# Shaping a helical minibinder against a DUF3592 domain-containing protein

The target was a DUF3592 domain-containing protein from Burkholderiales, possibly a single domain of it: MDYRLWFAAIGFASVLAMWGFHRFGRTKANEHLQARGVLVEGEVLKCNVQGSRFIWTEITFTYAPEGGQPPVTVTRKLDGRVLLEAGQRVPVRYLRSHPKVSILVGYEKRHDAC

The starting design was an 82-residue minibinder: SILIEMYIKLIIIELIFIYIIIKDLKKTKDPKEKKEIIIYLIIHLIHLSIHIKDLLGVIWRENNPEYGDQDEIKEAFLEEQQ

Structure prediction before any mutation:
């Protein structure tokens, strides 16, 4: 009797927890990155505006993490039209623990939408 | 991948719950009580299906990198919490 109610409660709680993580986890992860990320100067390699009804911009940029680590190149999706030129210098925040995880400073909110 | 491990653990937990509920269903003779147990079984099958769907989504995005950078940021956040 009582175990069935407990099992259902645990199952439902797990579904809600994972749903909340998917719904809000990107925003919270980006806030963490803004708060604790290491600031470096990166370089835009490529910028492509895409979409038709919903426009987004794919930006490929590169940066060198601190401590002599090899350069990291990543592609990120930004909401809306963003016009950056190849060779343009841009501020980047990356996680020290995961240097490939990064955002473009000045476009933080646009990373959340994508 | 931390996300894949989390979903695998949740799926295992739901399978254990379903196993116990099925054993209880086999012991039950009363039609009203049997109906209630079947309702709980359906609830857990729904929970299991949701977690399987989400796991397959994560795996698919890992194999198709153009859709996977949302998961990469979430993975990094979870790893920093550990």
């Amino acid at each position: 009797m009582d175990y069935r109610l407990w099992f259902a409660a645990i199952g439902f709680a797990s579904v809600l927890a994972m749903w909340g993580f998917h719904r809000f986890g990107r925003t919270k992860a980006n806030e963490h990155l803004q708060a604790r990320g290491v600031l470096v100067e990166g370089e835009v390699l490529k910028c492509n505006v895409q979409g038709s009804r919903f426009i987004w911009t794919e930006i490929t940029f590169t940066y060198a993490p601190e401590g002599g680590q090899p350069p990291v190149t990543v592609t990120r999706k930004l909401d809306g039209r963003v016009l950056l030129e190849a060779g343009q210098r841009v501020p980047v925040r990356y996680l020290r623990s995961h240097p490939k995880v990064s955002i473009l400073v000045g476009y933080e909110k646009r990373h959340d939408a994508c | 991948s931390i996300l894949i491990e989390m979903y695998i653990k949740l799926i295992i937990i739901e399978l254990i719950f379903i196993y116990i509920i099925i054993k209880d269903l086999k012991k039950t003779k009363d039609p009203k009580e049997k109906k209630e147990i079947i309702i709980y079984l359906i609830i857990h099958l729904i929970h299991l299906s949701i977690h399987i769907k989400d796991l397959l989504g994560v795996i698919w995005r890992e194999n198709n990198p153009e859709y996977g950078d949302q998961d990469e940021i979430k993975e990094a956040f979870l790893e920093e919490q550990q």

The site ran along a helical stretch of the target, from Tyr3 to Leu33. Binder helices 1 and 2 covered its largely nonpolar early part, including Phe7, Val15 and Met18. Binder helix 3 lay against the target from Phe21 to His32 and reached a loop bearing Ser97, His98 and Val101.

Nothing was tested at the bench, so all structures and effects on binding are a model's predictions. Each variant was made by mutating the baseline, the best binder design up to that point, and was compared with it.

## Helix 3 and the surface around target Phe21

The first variant combined E66A and K74F. Binder Glu66, in a loop, had only grazed target Lys77, while Lys74 in helix 3 lay against target Phe21 and Arg26. The model judged this variant more likely to bind, and both mutations entered the baseline. Ala66 stayed peripheral, but Phe74 added contacts with target His22 and Gly25. A ring plausibly suited the space left open by glycine's lack of a side chain, although neither mutation was tried alone.

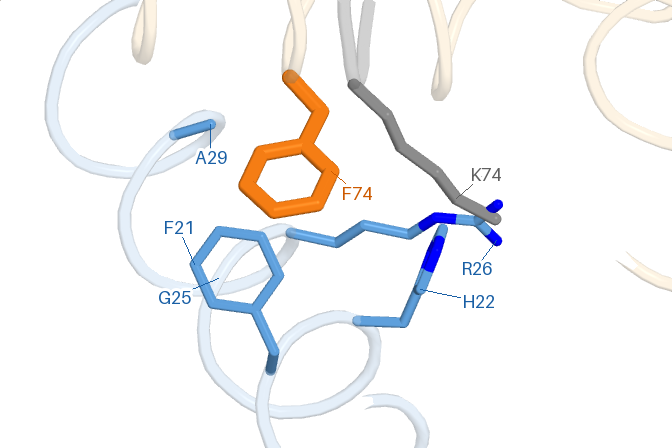
K74F beside target Phe21, His22, Gly25 and Arg26, with the old side chain gray, the new one orange and target residues blue. Each close-up shows one of several predicted models, with close polar atoms joined by dashes; some don't hold up in repeat predictions, and the text doesn't count them.

Next came H51Y with F74L. Binder His51, in helix 2, had hydrogen-bonded to target Ser14 and touched Val15, and Phe74 had covered the patch around target Gly25. The predicted chance of binding was about the same, so the baseline stood. Tyr51 kept the Val15 contact without the hydrogen bond, and Leu74 touched only Gly25. The contacts did not explain why these losses were tolerated.

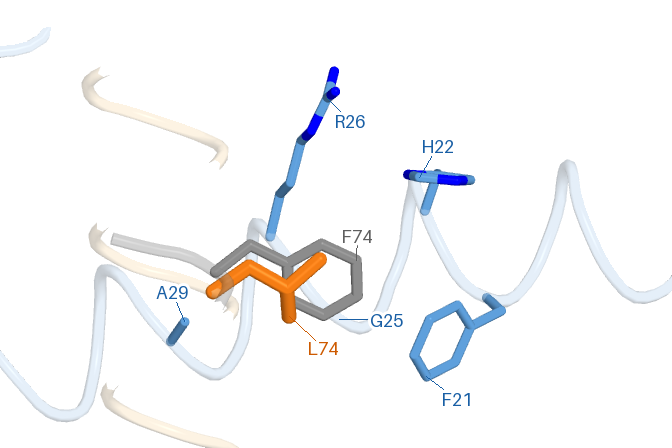
F74L beside target Phe21, His22, Gly25 and Arg26.

I37K and F74Y replaced binder Ile37, which sat in helix 2 against target Arg4, and the same ring over target Gly25. By the model, binding became far less likely. The binder could not be placed reliably, leaving no new contacts to interpret. Repulsion between the lysine and target Arg4 was one possible cause, and a poorly accommodated tyrosine hydroxyl another.

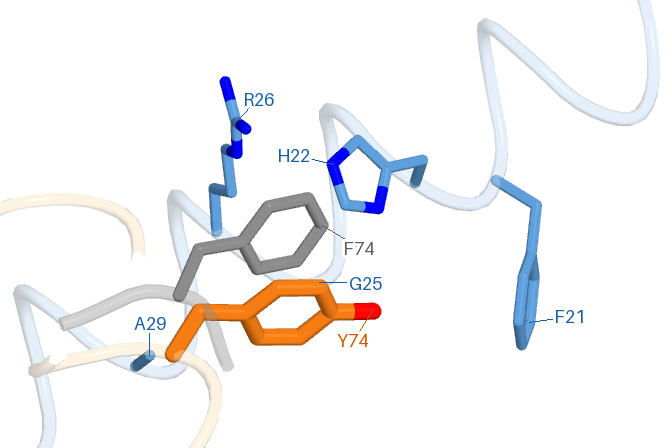
The site of F74Y, with target Phe21, His22, Gly25 and Arg26.

## Around target His98 and His32

Another variant paired I43M with E79Q. Binder Ile43, in helix 2, had scarcely reached target Ala8, and Glu79 in helix 3 had hydrogen-bonded to target His98. The model found it about as likely to bind, and it was not kept. Met43 settled against Ala8 while Gln79 preserved the hydrogen bond, suggesting that a neutral amide could stand in for the charged group.

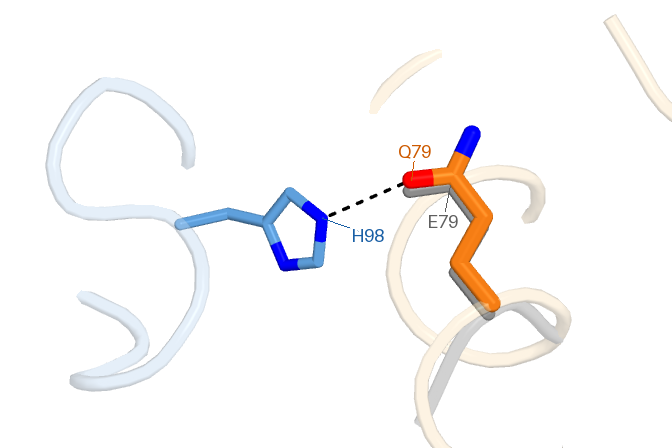
E79Q beside target His98.

F77A and E79V both altered helix 3, where binder Phe77 had rested on target Lys28, Ala29 and His32, and Glu79 had bonded to target His98. This design was far less likely to bind, by the model. Ala77 reached only Ala29, and Val79 touched His98 without a hydrogen bond. Losing either the broad ring surface or the polar bond could have contributed.

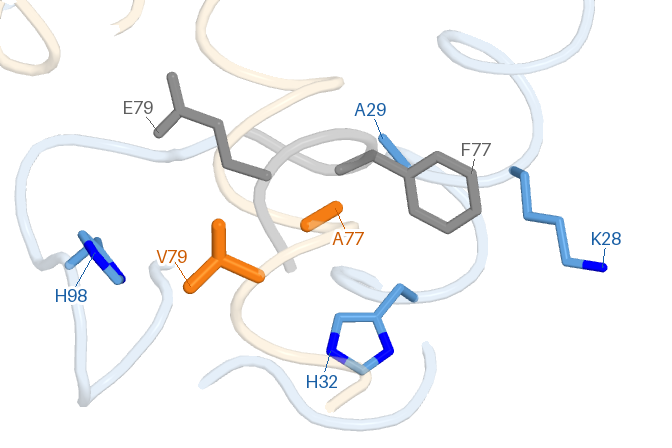
F77A and E79V with target Lys28, Ala29, His32 and His98.

## From target Phe7 to Gly25

F17V shortened a binder side chain in helix 1 that had contacted target Phe7 and Ile10. The modelled likelihood of binding hardly moved, and the baseline stayed. Val17 still met Phe7 but no longer Ile10, so a large ring appeared dispensable here.

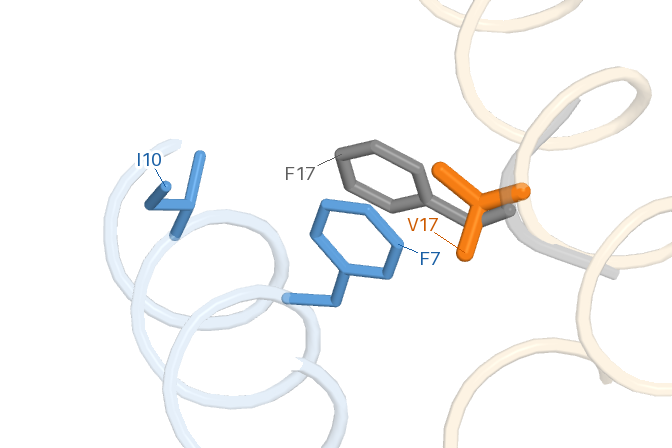
F17V beside target Phe7 and Ile10.

I20V was then combined with F74Y. Binder Ile20, in helix 1, had touched target Tyr3 and Phe7, and Phe74 had touched target Phe21, His22, Gly25 and Arg26. The model rated the pair far less likely to bind. Val20 kept both partners, whereas Tyr74 lost Arg26 and hydrogen-bonded to the backbone of Phe21. Two poor variants now shared Tyr74, which made it the likelier cause, though it was never isolated. A new hydrogen bond need not repay the cost of taking a hydroxyl out of water.

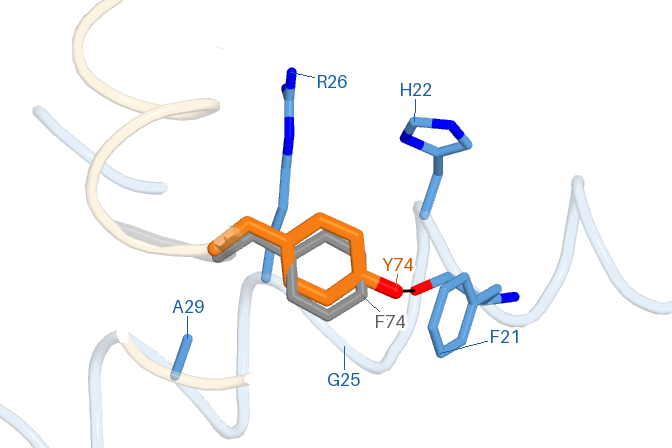
F74Y among target Phe21, His22, Gly25 and Arg26.

F74W, on its own, enlarged the binder ring lying over target Gly25 and its neighbours. Binding was predicted to be less likely. Trp74 kept target Phe21 and Gly25 and reached Ala29, but gave up His22 and Arg26, while binder Phe77 lost target Lys28. The bulkier indole probably disturbed the seating of helix 3.

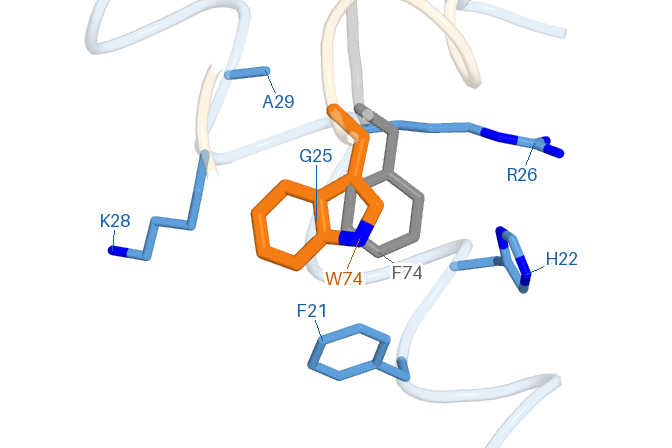
F74W with target Phe21, His22, Gly25, Arg26, Lys28 and Ala29.

## Along the face of helix 3

D69P and F77M changed binder Asp69, which had lain against target Arg76, and Phe77, which had spanned target Lys28, Ala29 and His32. The variant came out less likely to bind in the model. Pro69 retained Arg76 and added target His111, but Met77 missed Ala29. This pair alone could not show which mutation was responsible.

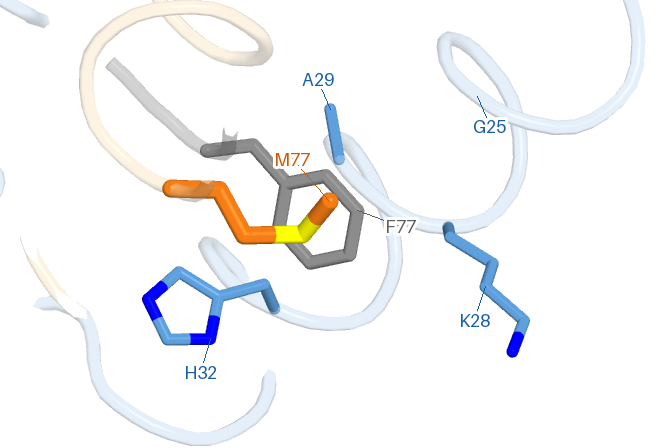
F77M beside target Gly25, Lys28, Ala29 and His32.

E79G removed the binder side chain that had hydrogen-bonded to target His98. That made binding less likely, according to the model. Gly79 had no lasting contact with the target. Since glutamine had been tolerated, the hydrogen bond probably mattered, although glycine's flexibility may also have weakened the helix.

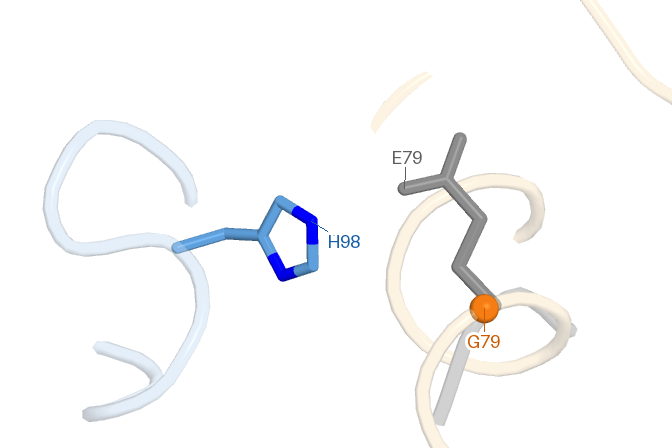
E79G beside target His98.

I37V came with Q70F. Binder Ile37 had leaned on target Arg4, and in this baseline Gln70 hydrogen-bonded to target Asn30. The model considered the result less likely to bind. Val37 kept its contact, while Phe70 lay against target Gly25 and Arg26 and the bond to Asn30 disappeared. A salt bridge from binder Glu72 to target Arg76 also went, so the added nonpolar contact may not have made up for lost polar ones.

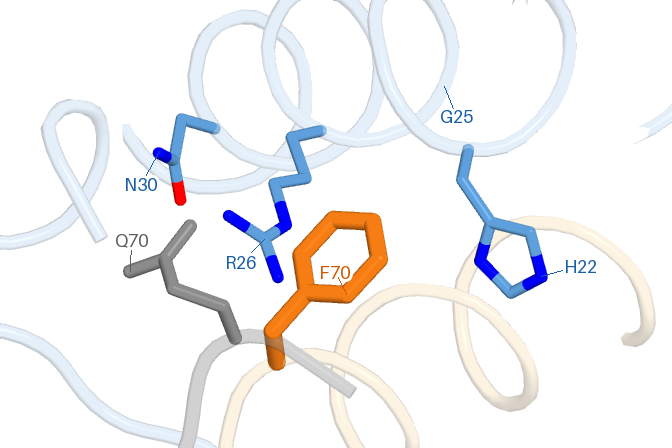
Q70F with target His22, Gly25, Arg26 and Asn30.

L10F and F74S replaced binder Leu10, in helix 1 against target Met18, and the Phe74 ring over target Gly25. Binding was far less likely in the prediction. Phe10 touched target Ser14 as well as Met18, but Ser74 only brushed target His22, Gly25 and Arg26. A small polar residue presumably left this patch poorly covered, though a cost from Phe10 could not be excluded.

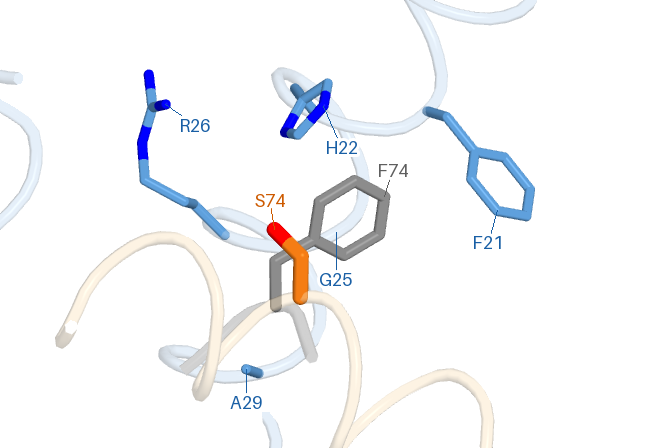
F74S beside target Phe21, His22, Gly25 and Arg26.

## The binder loop and the helix that follows it

Y67F removed the hydroxyl from a binder loop residue that had rested on target Lys77. The model saw little difference in the chance of binding, and Tyr67 was retained. Phe67 touched target Trp56 as well as Lys77, an extra contact that brought no evident benefit.

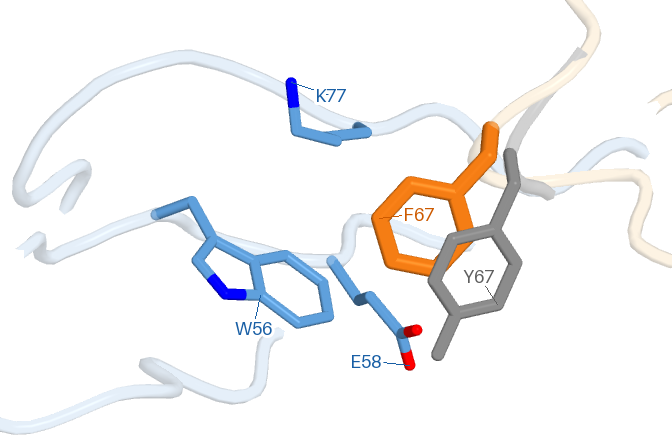
Y67F with target Trp56, Glu58 and Lys77.

F77M was next made alone, replacing the binder ring against target Lys28, Ala29 and His32. The design was less likely to bind, by the model. Met77 again missed Ala29, and binder Phe74 lost target His22 and Arg26. Methionine was thus unfavorable even without D69P, perhaps because a flexible chain supported this face less well than a flat ring.

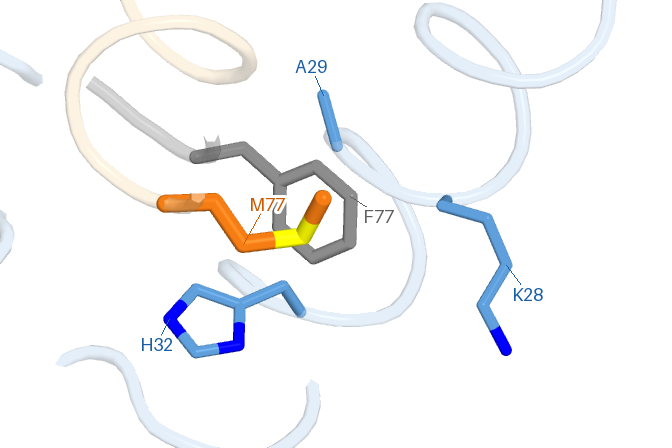
F77M beside target Lys28, Ala29 and His32.

A66P and F77Y changed binder Ala66, at the fringe of target Thr75 and Lys77, and the same ring against target Lys28, Ala29 and His32. The model found this variant more likely to bind, and it became the baseline. Pro66 met target Glu58, Tyr77 kept the ring's partners, and binder Asp69 gained a hydrogen bond to the backbone of target Lys77. Proline may have stiffened the loop while tyrosine preserved the aromatic fit, but their effects were not separated.

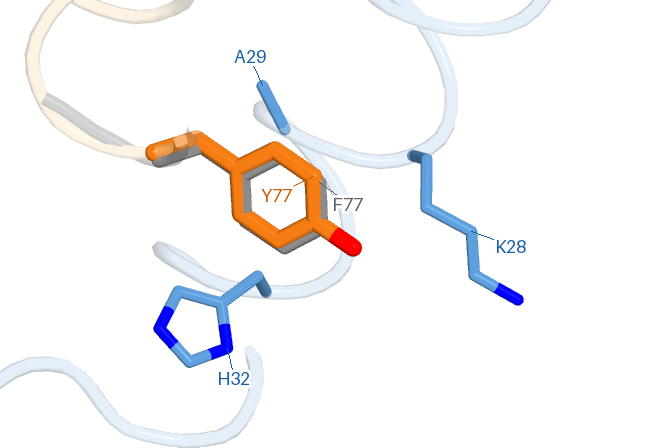
F77Y beside target Lys28, Ala29 and His32.

I73M and E80Q followed, both in helix 3. Binder Ile73 had nestled among target Ala29, Leu33 and Val101, while Glu80 had hydrogen-bonded to target His32 and Ser97 and touched Leu95. By the model, the pair was far less likely to bind. Met73 retained only Val101, and Gln80 kept the hydrogen bonds but lost its close fit against Leu95 and Ser97. Branched isoleucine may have filled the nonpolar hollow better, though the lost charge could also have mattered.

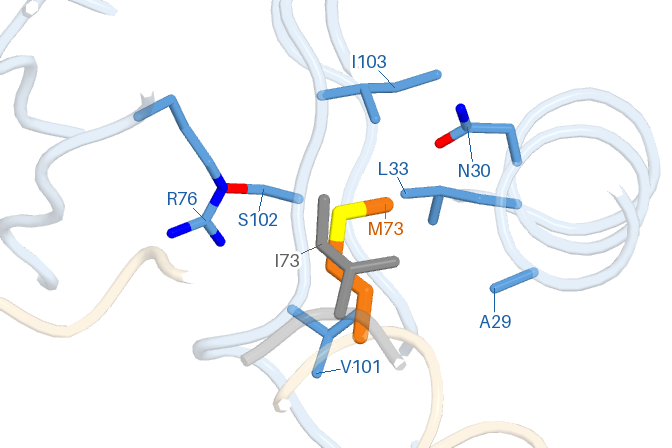
I73M among target Ala29, Asn30, Leu33 and Val101.

## The edges at target Arg4 and Arg76

I38T and Y40L altered helix 2, where binder Ile38 had no persistent partner on the target and Tyr40 had contacted target Arg4, Leu5 and Ala8. Predicted binding was about as likely as before, and neither mutation was carried forward. Thr38 stayed out of the interface, while Leu40 exchanged target Leu5 for Phe7. Leucine apparently offered enough nonpolar surface here.

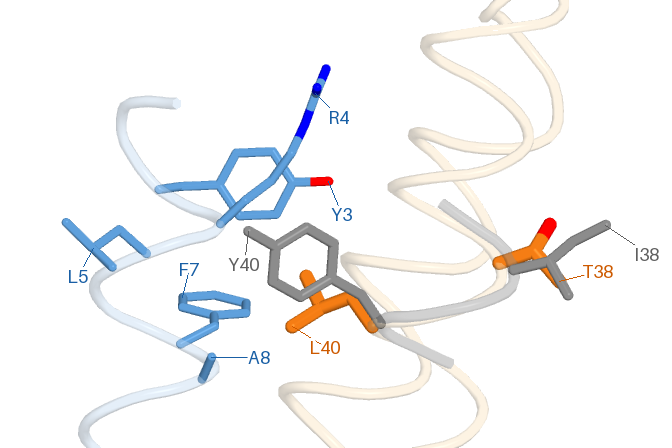
Y40L and I38T with target Arg4, Leu5, Phe7 and Ala8.

D69I replaced binder Asp69, which had lain against target Arg76 and hydrogen-bonded to the backbone of target Lys77. This single mutation made binding more likely in the model and joined the baseline. Ile69 kept the Arg76 contact without the hydrogen bond, and binder Glu72 lost its salt bridge to Arg76. Meanwhile binder Pro66 gained target Thr75 and Arg76, and the backbone of binder Gly68 bonded to target Asp112. Isoleucine may have suited the hydrocarbon stem of the arginine and let the loop settle closer.

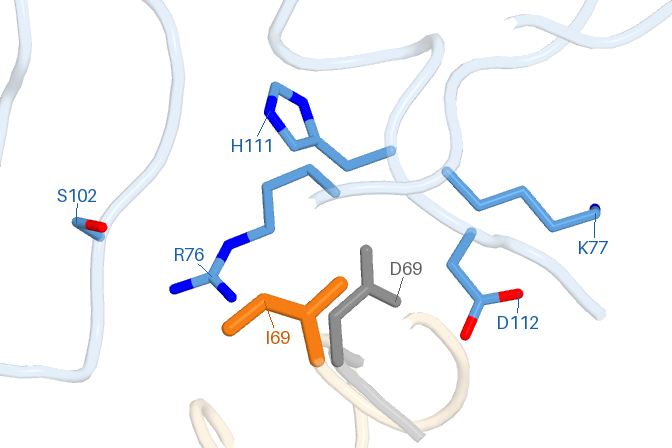
D69I with target Arg76, Lys77, His111 and Asp112.

## The whole interface

That last variant was the best overall. It differed from the start by E66P, D69I, K74F and F77Y and was far more likely to bind, by the model, with a confidently predicted interface.

Its sequence was: SILIEMYIKLIIIELIFIYIIIKDLKKTKDPKEKKEIIIYLIIHLIHLSIHIKDLLGVIWRENNPPYGIQDEIFEAYLEEQQ

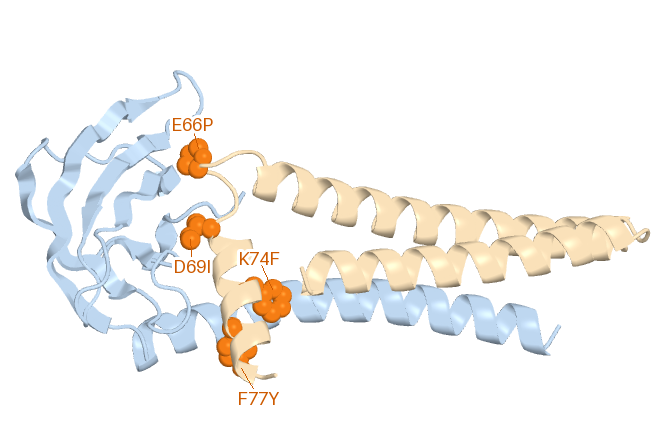
The final complex, with the target pale blue, the binder pale orange and side chains that differ from the start as orange spheres.

The predictions pointed to binder helix 3 as the most sensitive part of the interface. At position 74 they favored a moderately sized nonpolar side chain over target Gly25, with phenylalanine retained and leucine tolerated in a paired change. Tryptophan was disfavored, as was every variant with tyrosine or serine there. At binder position 77 they favored an aromatic ring, phenylalanine or tyrosine, against target Lys28, Ala29 and His32, over methionine or alanine.

They also favored isoleucine over aspartate at binder position 69, beside target Arg76, and glutamate or glutamine at 79 to bond with target His98, where glycine was best avoided. Support for binder Pro66, Gln70, Ile73 and Glu80 was less direct, resting on paired mutations. Helices 1 and 2 covered the target's nonpolar stretch and tolerated the changes tried at binder positions 17, 38, 40, 43 and 51. Overall, the predictions favored side chains matched in shape and polarity to their patch, and an added contact or hydrogen bond was not enough by itself.